The target is a PDZ domain-containing protein with this sequence: MLTTGYVRHLWLGVGSTVNLADFPDLANALRLGTDRGLMIIETYQNSPASRAGLRGATDVVRVGRRRLPVGGDVILEFQGKAINSAQELASEIDHYKAGDKVTVTVLRGNRKIDIPVTLEEAPRQ

The starting binder is a 124-residue nanobody (VHH): QVQLVESVGGLVQPGDSLRLSCAASGPGLFPLNHAWFRQVPGKEREFVSHIILNIKADYADSVEGRFTISRDSAKRTVYLQMNTLAPEDTAAYYCAAAQFLDDDDFEESEFDSWGQGTLVTVSS

This is the structural model for those sequences.
Amino acid sequence: MLTTGYVRHLWLGVGSTVNLADFPDLANALRLGTDRGLMIIETYQNSPASRAGLRGATDVVRVGRRRLPVGGDVILEFQGKAINSAQELASEIDHYKAGDKVTVTVLRGNRKIDIPVTLEEAPRQ
Amino acid sequence: QVQLVESVGGLVQPGDSLRLSCAASGPGLFPLNHAWFRQVPGKEREFVSHIILNIKADYADSVEGRFTISRDSAKRTVYLQMNTLAPEDTAAYYCAAAQFLDDDDFEESEFDSWGQGTLVTVSS
């Protein structure tokens, strides 16, 4: 067992996200039921997110000149608290411990659903 | 900000296959868009292939059906599987990455990060 001075952080294993607040026309273009939240682009394999069935992008659309991945779950809440940025999500996760079961509320299509997730320590790099 | 390193290329015979890899290191997220370009000595660098996440891939006409691009987010690595290689495929191959792209013809200027290049030689 190697003991190190490295700081281990908890994680969900959600990689890239799109903050819908940064793209106000995107929610209308996709006919989403929200103007806020973190749309998941990608989840890491073998992560709390992937095991819990959180979904990343499934399609690419054009918004203006830009090609954006879309169709992922939109994170609205963590443990009942509204989430408005990736930084806010990370800060809320830090209140918990590895093995804790939490509820992530997402918009999937037009349905708001609660997804149970078991938190883990982030893998070592 | 992401650093890209291609695998060692090689010298192969016509009809052979070769797989190149491009590993991303450094701080930050694994880029969403990855591409391969190649440069034949004495010519301009040309587009070979592009992938966004694991959703959509694009290929130059000259390689479509023979080359396959893929992306492994867990390993932070992009691959180019090159089958049925011909002498015309001899070139320095470069991987490139960007978080977002405009919907253009995959111009070099759209990519933020570049590998050092790796030489693939297909004997004649």
């Amino acid at each position: 067992m190697l003991t190190t001075g490295y700081v281990r952080h908890l994680w969900l294993g959600v990689g890239s996200t799109v903050n819908l607040a940064d793209f106000p026309d995107l929610a209308n273009a996709l006919r989403l039921g929200t103007d806020r939240g973190l749309m998941i682009i990608e989840t890491y394999q073998n992560s709390p997110a992937s095991r819990a069935g959180l979904r990343g992008a499934t399609d690419v659309v054009r918004v203006g000149r830009r090609r954006l991945p879309v169709g992922g779950d939109v994170i609205l809440e963590f443990q009942g608290k509204a989430i408005n940025s990736a930084q806010e999500l990370a800060s809320e996760i830090d209140h918990y411990k590895a093995g804790d079961k939490v509820t992530v509320t997402v918009l999937r299509g037009n349905r708001k659903i609660d997804i149970p997730v078991t938190l883990e320590e982030a893998p070592r790099q | 900000q992401v650093q890209l390193v291609e695998s060692v290329g090689g010298l192969v015979q016509p009809g052979d296959s070769l797989r190149l890899s491009c590993a991303a290191s450094g701080p930050g997220l694994f880029p969403l868009n990855h591409a391969w370009f190649r440069q034949v000595p004495g010519k301009e660098r040309e587009f070979v292939s592009h992938i966004i996440l694991n959703i959509k891939a694009d290929y130059a006409d000259s390689v479509e059906g023979r080359f396959t691009i893929s992306r492994d987010s867990a390993k932070r690595t992009v691959y180019l599987q090159m089958n049925t290689l011909a002498p015309e495929d001899t070139a320095a191959y470069y991987c490139a990455a960007a978080q977002f792209l405009d919907d253009d013809d995959f111009e070099e200027s759209e990519f933020d990060s570049w590998g050092q290049g790796t030489l693939v030689t297909v004997s004649s």

The site lies mostly on the target's strands. Ile41, Val60, Leu68 and Pro69 offer nonpolar surface, while Arg62, Arg65, Arg66 and Arg67 make one stretch strongly positive. Gly15, Ser16, Glu42 and Tyr44 offer backbone and polar groups.

Numbering runs sequentially along each chain and follows no antibody scheme. All structures and binding effects here are model predictions, and experiments might show something different.

## Round 1: Positions 32, 52 and 55

The first variant is p.Leu32Gln/p.Ile52Val/p.Ile55Thr. In the starting binder, CDR1's Leu32 rests on target Ile41. In CDR2, Ile52 meets target Val60 and Pro69, and Ile55 lies along target Ala57 through Val60.

Once these changes are in the sequence, predicted affinity is far lower, so the starting design remains the current lead. The variant cannot be placed reliably on the target. Each change shrinks a nonpolar contact or makes it polar, which probably costs too much in combination.

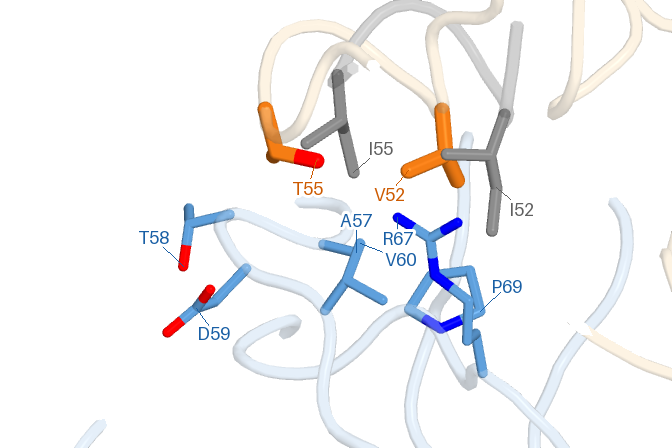
The binder's p.Ile55Thr/p.Ile52Val, with old side chains gray and new ones orange, beside target Ala57 through Val60, Arg67 and Pro69 in blue. Only one of the repeated predictions is pictured each time, with dashes for its possible hydrogen bonds; the text counts only contacts that most of the models share.

## Round 2: Positions 55 and 108

Next comes p.Ile55Leu/p.Glu108Pro. Binder Ile55 covers target Ala57 through Val60, while CDR3's Glu108 has no lasting target contact.

When introduced into this binder, the pair improves predicted binding, and both changes are carried forward. Leu55 covers the same stretch, and Pro108 stays out of the interface. Leucine may fit more comfortably, or proline may stiffen CDR3, but the contacts do not explain the gain.

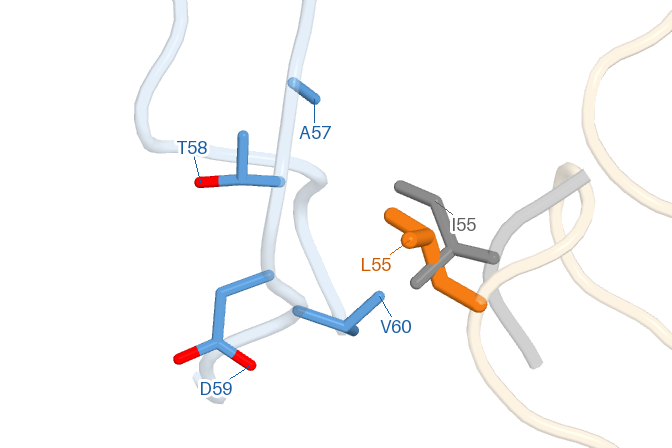
The binder's p.Ile55Leu beside target Ala57, Thr58, Asp59 and Val60.

## Round 3: Position 58

A single change, p.Asp58Ser, replaces a CDR2 aspartate that forms a salt bridge with target Arg67.

The binder bearing it is predicted to engage the target less tightly than the current lead does. Serine finds no steady partner, and binder Leu29 leaves target Tyr44. Binder Ser73 and Leu101 gain hydrogen bonds, but these apparently cannot replace the charge pairing.

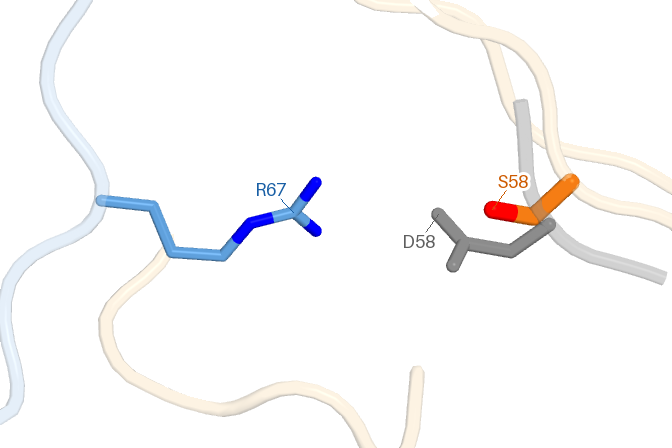
The binder's p.Asp58Ser with target Arg67.

## Round 4: Positions 53, 55, 56 and 102

This round tries p.Leu53Glu/p.Leu55Tyr/p.Lys56Leu/p.Asp102Glu. Binder Leu53 sits against target Ile41, Glu42 and Pro69, and Leu55 against target Ala57 through Val60. Binder Lys56 touches the like-charged target Arg67, and Asp102 pairs with target Arg66.

The variant's modelled affinity, set against the current lead, comes out far behind, and no dependable pose emerges. A glutamate beside target Glu42 could be repelled, and tyrosine may crowd position 55, though neither is tested alone.

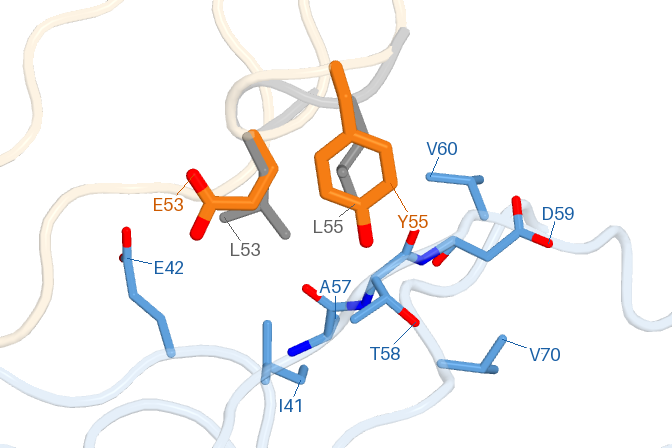
The binder's p.Leu55Tyr/p.Leu53Glu, laid onto the earlier design's pose, near target Ile41, Glu42 and Ala57 through Val60.

## Round 5: Positions 29, 58, 101 and 106

The changes p.Leu29Met/p.Asp58Gly/p.Leu101Trp/p.Phe106Glu span all three CDRs. Binder Leu29 contacts target Gly15, Ser16 and Tyr44, and Asp58 pairs with target Arg67. Binder Leu101 only grazes target Arg65 through Arg67, and Phe106 brushes the last of these.

The predicted affinity trails that of the current lead by a wide margin. Met29 misses target Ser16 and Gly58 loses the salt bridge, while binder Ile52, Gln99 and Phe100 also give up contacts. Trp101 reaches target Arg67 and Pro69, and binder Asp105 pairs with that arginine, but these gains seem insufficient.

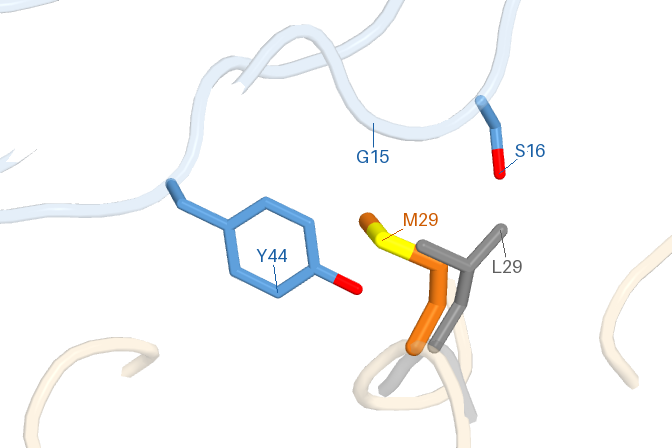
The binder's p.Leu29Met beside target Gly15, Ser16 and Tyr44.

## Round 6: Positions 100 and 102

Both changes in p.Phe100Asn/p.Asp102Gly fall in CDR3. Phe100 leans on target Arg66 and Leu68, and Asp102 forms a salt bridge with that same arginine.

By the model's reckoning, this variant is a weaker binder than the current lead. Asn100 holds no steady contact, and Gly102 merely skims the target's arginines. Losing nonpolar packing and a charge pair together is the likely cost.

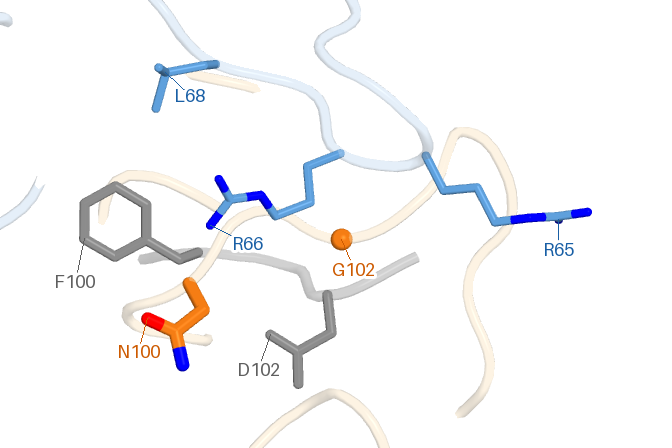
The binder's p.Asp102Gly/p.Phe100Asn with target Arg65, Arg66 and Leu68.

## Round 7: Positions 53, 55 and 104

Here the variant is p.Leu53Gly/p.Leu55Phe/p.Asp104Glu. Between them, the two CDR2 leucines cover target Ile41, Glu42, Pro69 and Ala57 through Val60. CDR3's Asp104 bridges target Arg62 and Arg67.

With these changes in place, affinity is expected to be lower than the current lead's. The pose shifts, and Phe55 spreads onto target Ile41 and Pro69, which Gly53 no longer covers. Glu104 keeps its charge but loses the salt bridges, hinting that side-chain length matters there.

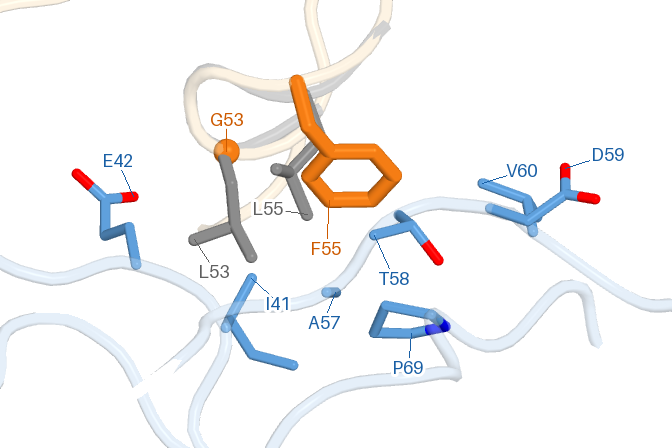
The binder's p.Leu55Phe/p.Leu53Gly, with the old binder laid onto the new pose, beside target Ile41, Glu42, Ala57 through Val60 and Pro69.

## Round 8: Positions 52, 56 and 100

Next is p.Ile52Pro/p.Lys56Asn/p.Phe100Tyr. Binder Ile52 rests on target Val60 and Pro69, Lys56 on target Arg67, and Phe100 on target Arg66 and Leu68.

Introduced into the current lead, the set severely impairs predicted binding, leaving the binder's placement uncertain. Proline might distort the CDR2 backbone, and tyrosine's hydroxyl might sit poorly near target Leu68, but there are no reliable contacts to support either idea.

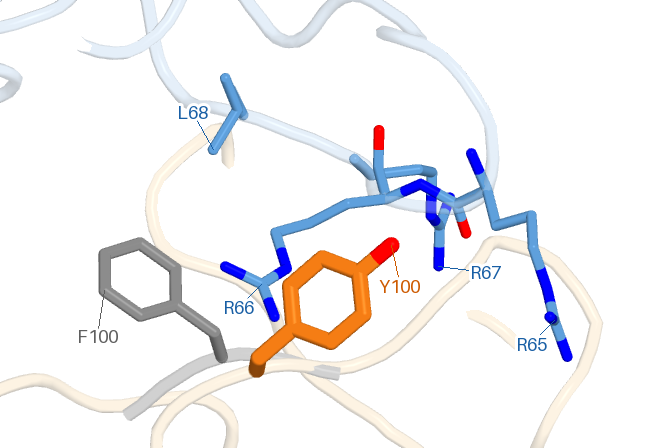
The binder's p.Phe100Tyr, laid onto the earlier design's pose, with target Arg65 through Leu68.

## Round 9: Position 50

The change p.His50Glu replaces a CDR2 histidine that only just reaches target Arg67.

In the model, the binder bearing it engages the target less tightly than the current lead does. Glu50 does form a salt bridge with target Arg67, but binder Ile52 leaves target Pro69 and Phe100 leaves target Arg66. Binder Asp58 and Asp104 already pair with target Arg67, so another acid may add little while disturbing the packing.

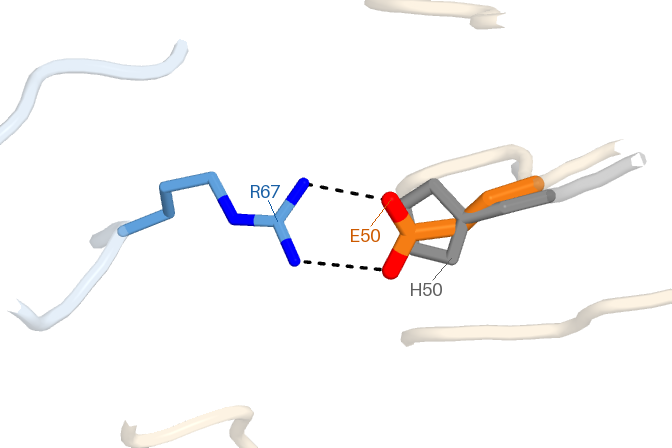
The binder's p.His50Glu beside target Arg67.

## Round 10: Positions 55, 58 and 104

This variant carries p.Leu55Gln/p.Asp58Thr/p.Asp104Ser. Binder Leu55 lies along target Ala57 through Val60. Both aspartates pair with target Arg67, and Asp104 also with target Arg62.

Set against the current lead, its computed affinity comes out far behind, with no trustworthy pose. Round 3 suggests that losing Asp58 is costly by itself, and removing another acid and a nonpolar contact probably compounds the loss.

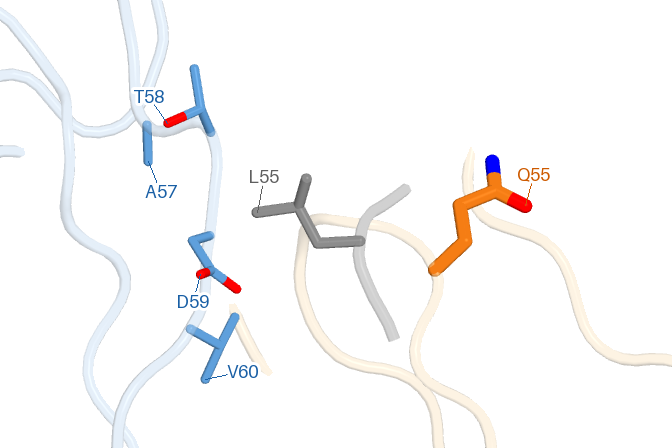
The binder's p.Leu55Gln with target Ala57 through Val60.

## Round 11: Positions 29, 50, 53 and 103

Larger side chains arrive with p.Leu29Arg/p.His50Phe/p.Leu53Tyr/p.Asp103Trp. Binder Leu29 touches target Gly15, Ser16 and Tyr44, and His50 grazes target Arg67. Binder Leu53 meets target Ile41, Glu42 and Pro69, while Asp103 pairs with target Arg65.

The affinity they confer is predicted to fall well short of the current lead's. Arg29 keeps only target Gly15, and Tyr53 trades target Pro69 for Ala57. Phe50 and Trp103 lie against target arginines, but the salt bridge at 103 is gone and binder Phe100 loses target Leu68. The added bulk may spoil the existing fit.

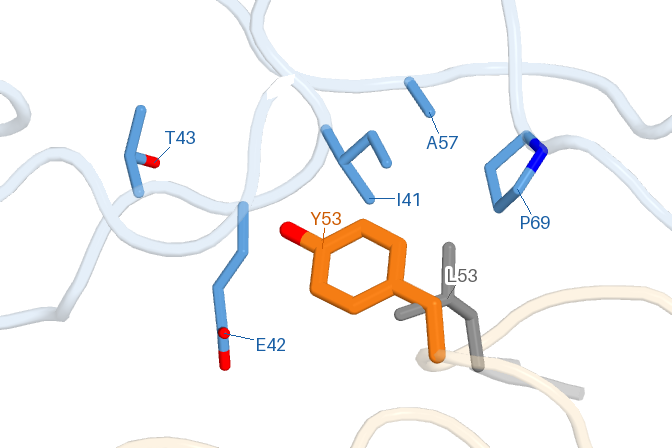
The binder's p.Leu53Tyr among target Ile41, Glu42, Thr43, Ala57 and Pro69.

## Round 12: Position 33

The change p.Asn33Tyr alters a CDR1 residue with no consistent target contact.

By the model's reckoning, the variant is a stronger binder than the current lead, and it takes over. Tyr33 hydrogen-bonds to the backbone of target Arg67, probably because it spans a gap that asparagine cannot. Nearby packing also grows: binder Leu32 reaches target Ser16, Ile52 target Arg67, and Lys56 target Val60.

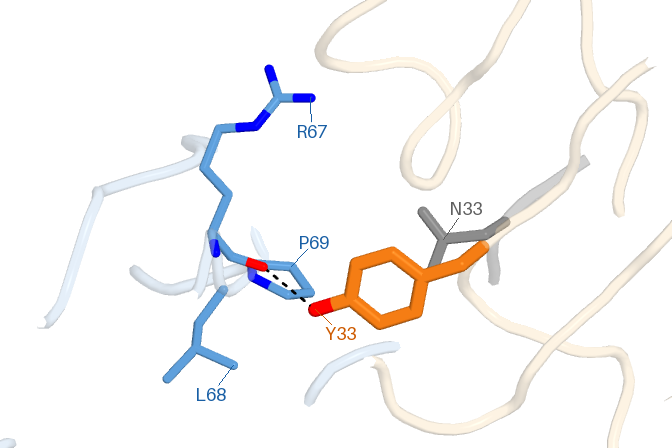
The binder's p.Asn33Tyr with target Arg67, Leu68 and Pro69.

## Round 13: Positions 29 and 55

In p.Leu29Ser/p.Leu55Asn, two binder leucines become polar. Leu29 contacts target Gly15, Ser16 and Tyr44, and Leu55 covers target Ala57 through Val60.

Once both are in the sequence, predicted affinity drops far below the current lead's, and the model settles on no convincing pose. The same happens in the variants with threonine, tyrosine or glutamine at 55. That suggests the position needs a nonpolar side chain, although each of these variants carries other changes.

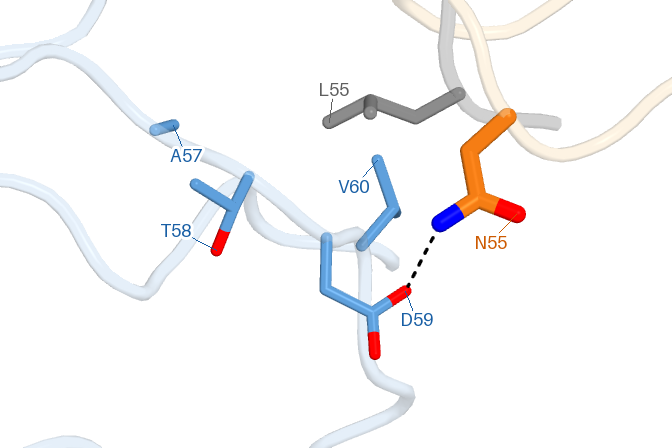
The binder's p.Leu55Asn beside target Ala57 through Val60.

## Round 14: Positions 32, 100, 102 and 103

Now comes p.Leu32Thr/p.Phe100Met/p.Asp102Glu/p.Asp103Ser. Binder Leu32 touches target Ser16 and Ile41, and Phe100 touches target Phe23, Arg66 and Leu68. Binder Asp102 and Asp103 pair with target Arg66 and Arg65, respectively.

Introduced together, the changes improve modelled binding, and all are kept. Thr32 now meets target Pro69, Met100 holds target Leu68, and Glu102 preserves its salt bridge. Ser103 still rests on target Arg65 without pairing charges. Neither a ring at 100 nor an acid at 103 seems essential, but the contacts do not account for the improvement.

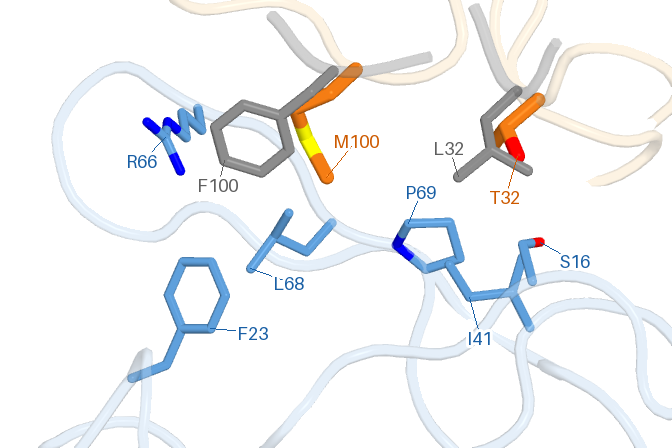
The binder's p.Leu32Thr/p.Phe100Met with target Ser16, Phe23, Ile41, Arg66, Leu68 and Pro69.

## Round 15: Positions 29, 56 and 101

This round tries p.Leu29Pro/p.Lys56Ala/p.Leu101Lys. Binder Leu29 lies on target Gly15, Ser16 and Tyr44. Binder Lys56 touches target Val60 and sits near the positive target Arg67, while Leu101 brushes target Arg66.

The resulting binder is predicted to engage the target more tightly than the current lead does, and replaces it. Pro29 keeps target Gly15 and Ser16, while its neighbor Gly28 gains a backbone hydrogen bond to target Tyr44. Lys101 makes a backbone hydrogen bond to target Arg66, and Ala56 removes the like-charge encounter. Any of these could contribute.

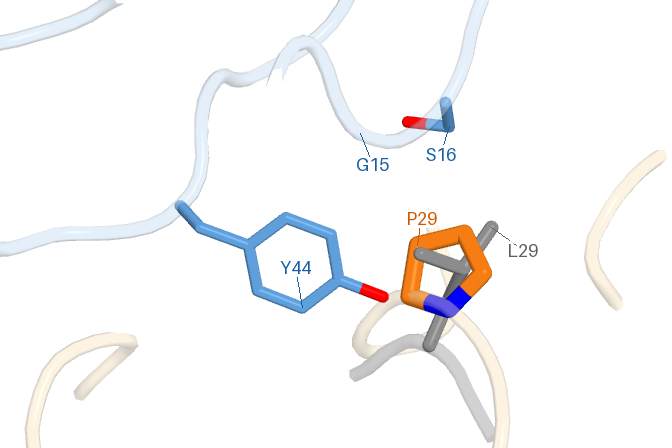
The binder's p.Leu29Pro beside target Gly15, Ser16 and Tyr44.

## Round 16: Positions 28 and 53

The next pair is p.Gly28Leu/p.Leu53Asn. Binder Gly28 bonds through its backbone to target Tyr44, and Leu53 covers target Ile41, Glu42 and Pro69.

The variant's predicted affinity comes out about even with the current lead, which stays in place. Asn53 retains only target Ile41, but Leu28 settles against target Trp11 and Tyr44, and binder Phe30 and Thr32 gain hydrogen bonds. Gains in CDR1 may offset a loss in CDR2.

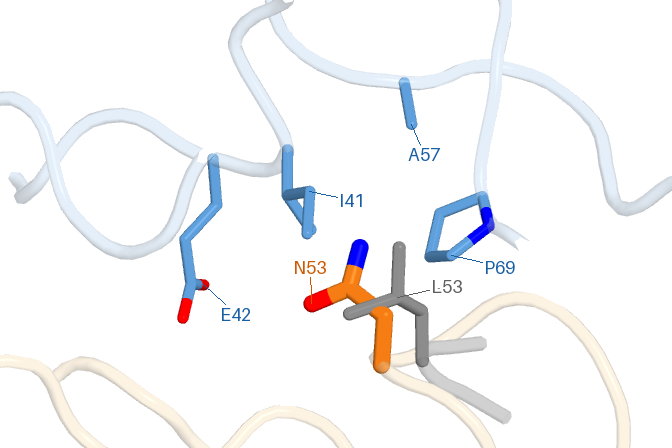
The binder's p.Leu53Asn with target Ile41, Glu42, Ala57 and Pro69.

## Round 17: Positions 29, 52 and 100

The changes p.Pro29Leu/p.Ile52Leu/p.Met100Ile keep each position nonpolar. Binder Pro29 meets target Gly15 and Ser16, Ile52 meets target Val60 and Arg67, and Met100 now meets target Phe23 and Leu68.

The computed affinity trails far behind that of the current lead. Leu29 trades target Ser16 for Tyr44 and Leu52 adds target Pro69, but Ile100 has no stable contact. Binder Thr32 and Lys101 also lose their partners. Isoleucine, branched near the backbone, may lack methionine's reach, though the cause is not isolated.

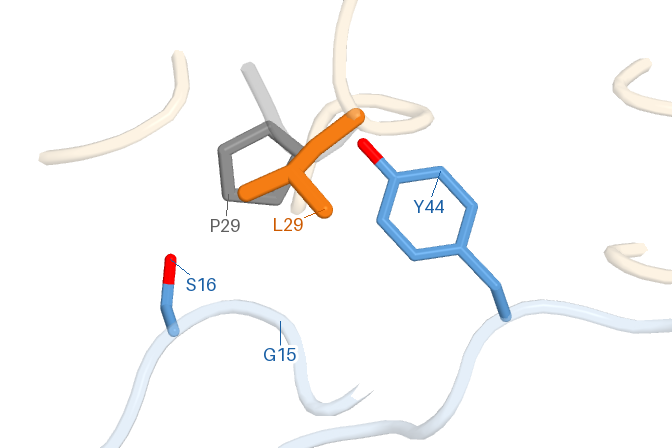
The binder's p.Pro29Leu with target Gly15, Ser16 and Tyr44.

## Round 18: Positions 58 and 103

Two binder side chains are removed in p.Asp58Gly/p.Ser103Gly. Asp58 pairs with target Arg67, and Ser103 rests on target Arg65.

The model rates this variant a weaker binder than the current lead. Gly58 loses contact and Gly103 hardly reaches the target, while binder Met100, Lys101 and Asp104 shed packing or backbone bonds. Binder His50 and Asp105 pick up target Arg67, apparently without making up for the missing aspartate and a possibly looser CDR3.

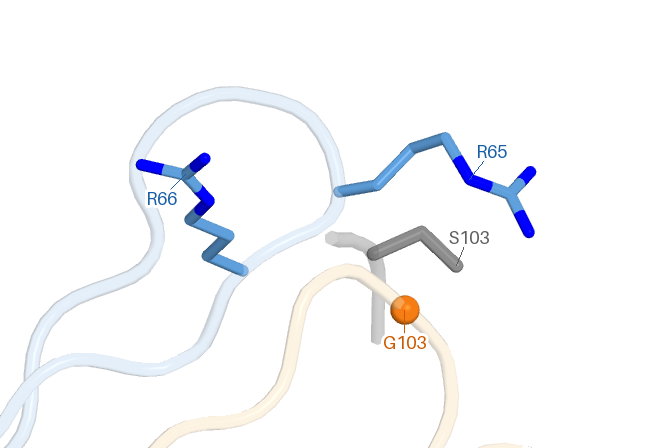
The binder's p.Ser103Gly beside target Arg65 and Arg66.

## What this target wants

The best design comes from round 15 and is predicted to bind far better than the start. It combines the changes from rounds 2, 12, 14 and 15: QVQLVESVGGLVQPGDSLRLSCAASGPGPFPTYHAWFRQVPGKEREFVSHIILNLAADYADSVEGRFTISRDSAKRTVYLQMNTLAPEDTAAYYCAAAQMKESDDFEPSEFDSWGQGTLVTVSS

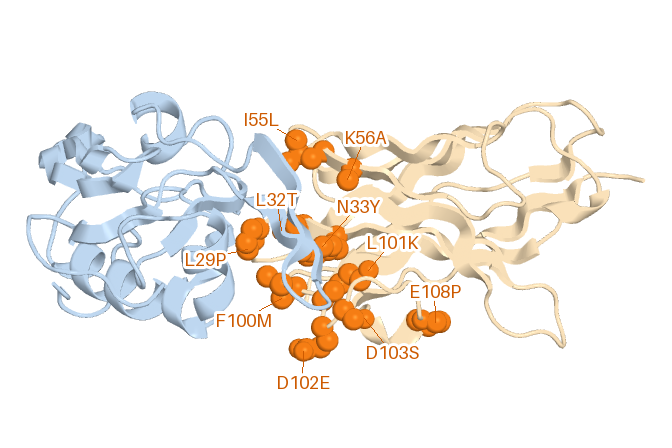
The whole final complex, with the target pale blue, the binder pale orange and side chains that differ from the start as orange spheres.

The predictions favor well-placed acids facing the target's arginines: binder Asp58 at target Arg67, Asp104 at target Arg62 and Arg67, and glutamate or aspartate at 102 for target Arg66. Binder Arg71 supplies the reverse pairing with target Glu42. They also favor binder Tyr33 reaching the backbone of target Arg67. Asp58 and Tyr33 have the clearest support, since each is tested alone.

For packing, the predictions favor binder Ile52, Leu53 and Leu55 over the target's Ile41, Val60 and Pro69 surface, although asparagine at 53 is tolerated alongside Leu28. Binder position 100 suits a nonpolar side chain that reaches target Leu68, such as methionine or phenylalanine. Binder Pro29, Ala56 and Lys101 are favored as a group.

The predictions argue against removing binder Asp58 or adding an acid at 50. Less directly, from combined changes, they disfavor polar residues at 55, asparagine or isoleucine at 100, and replacing Ile52 or Asp104.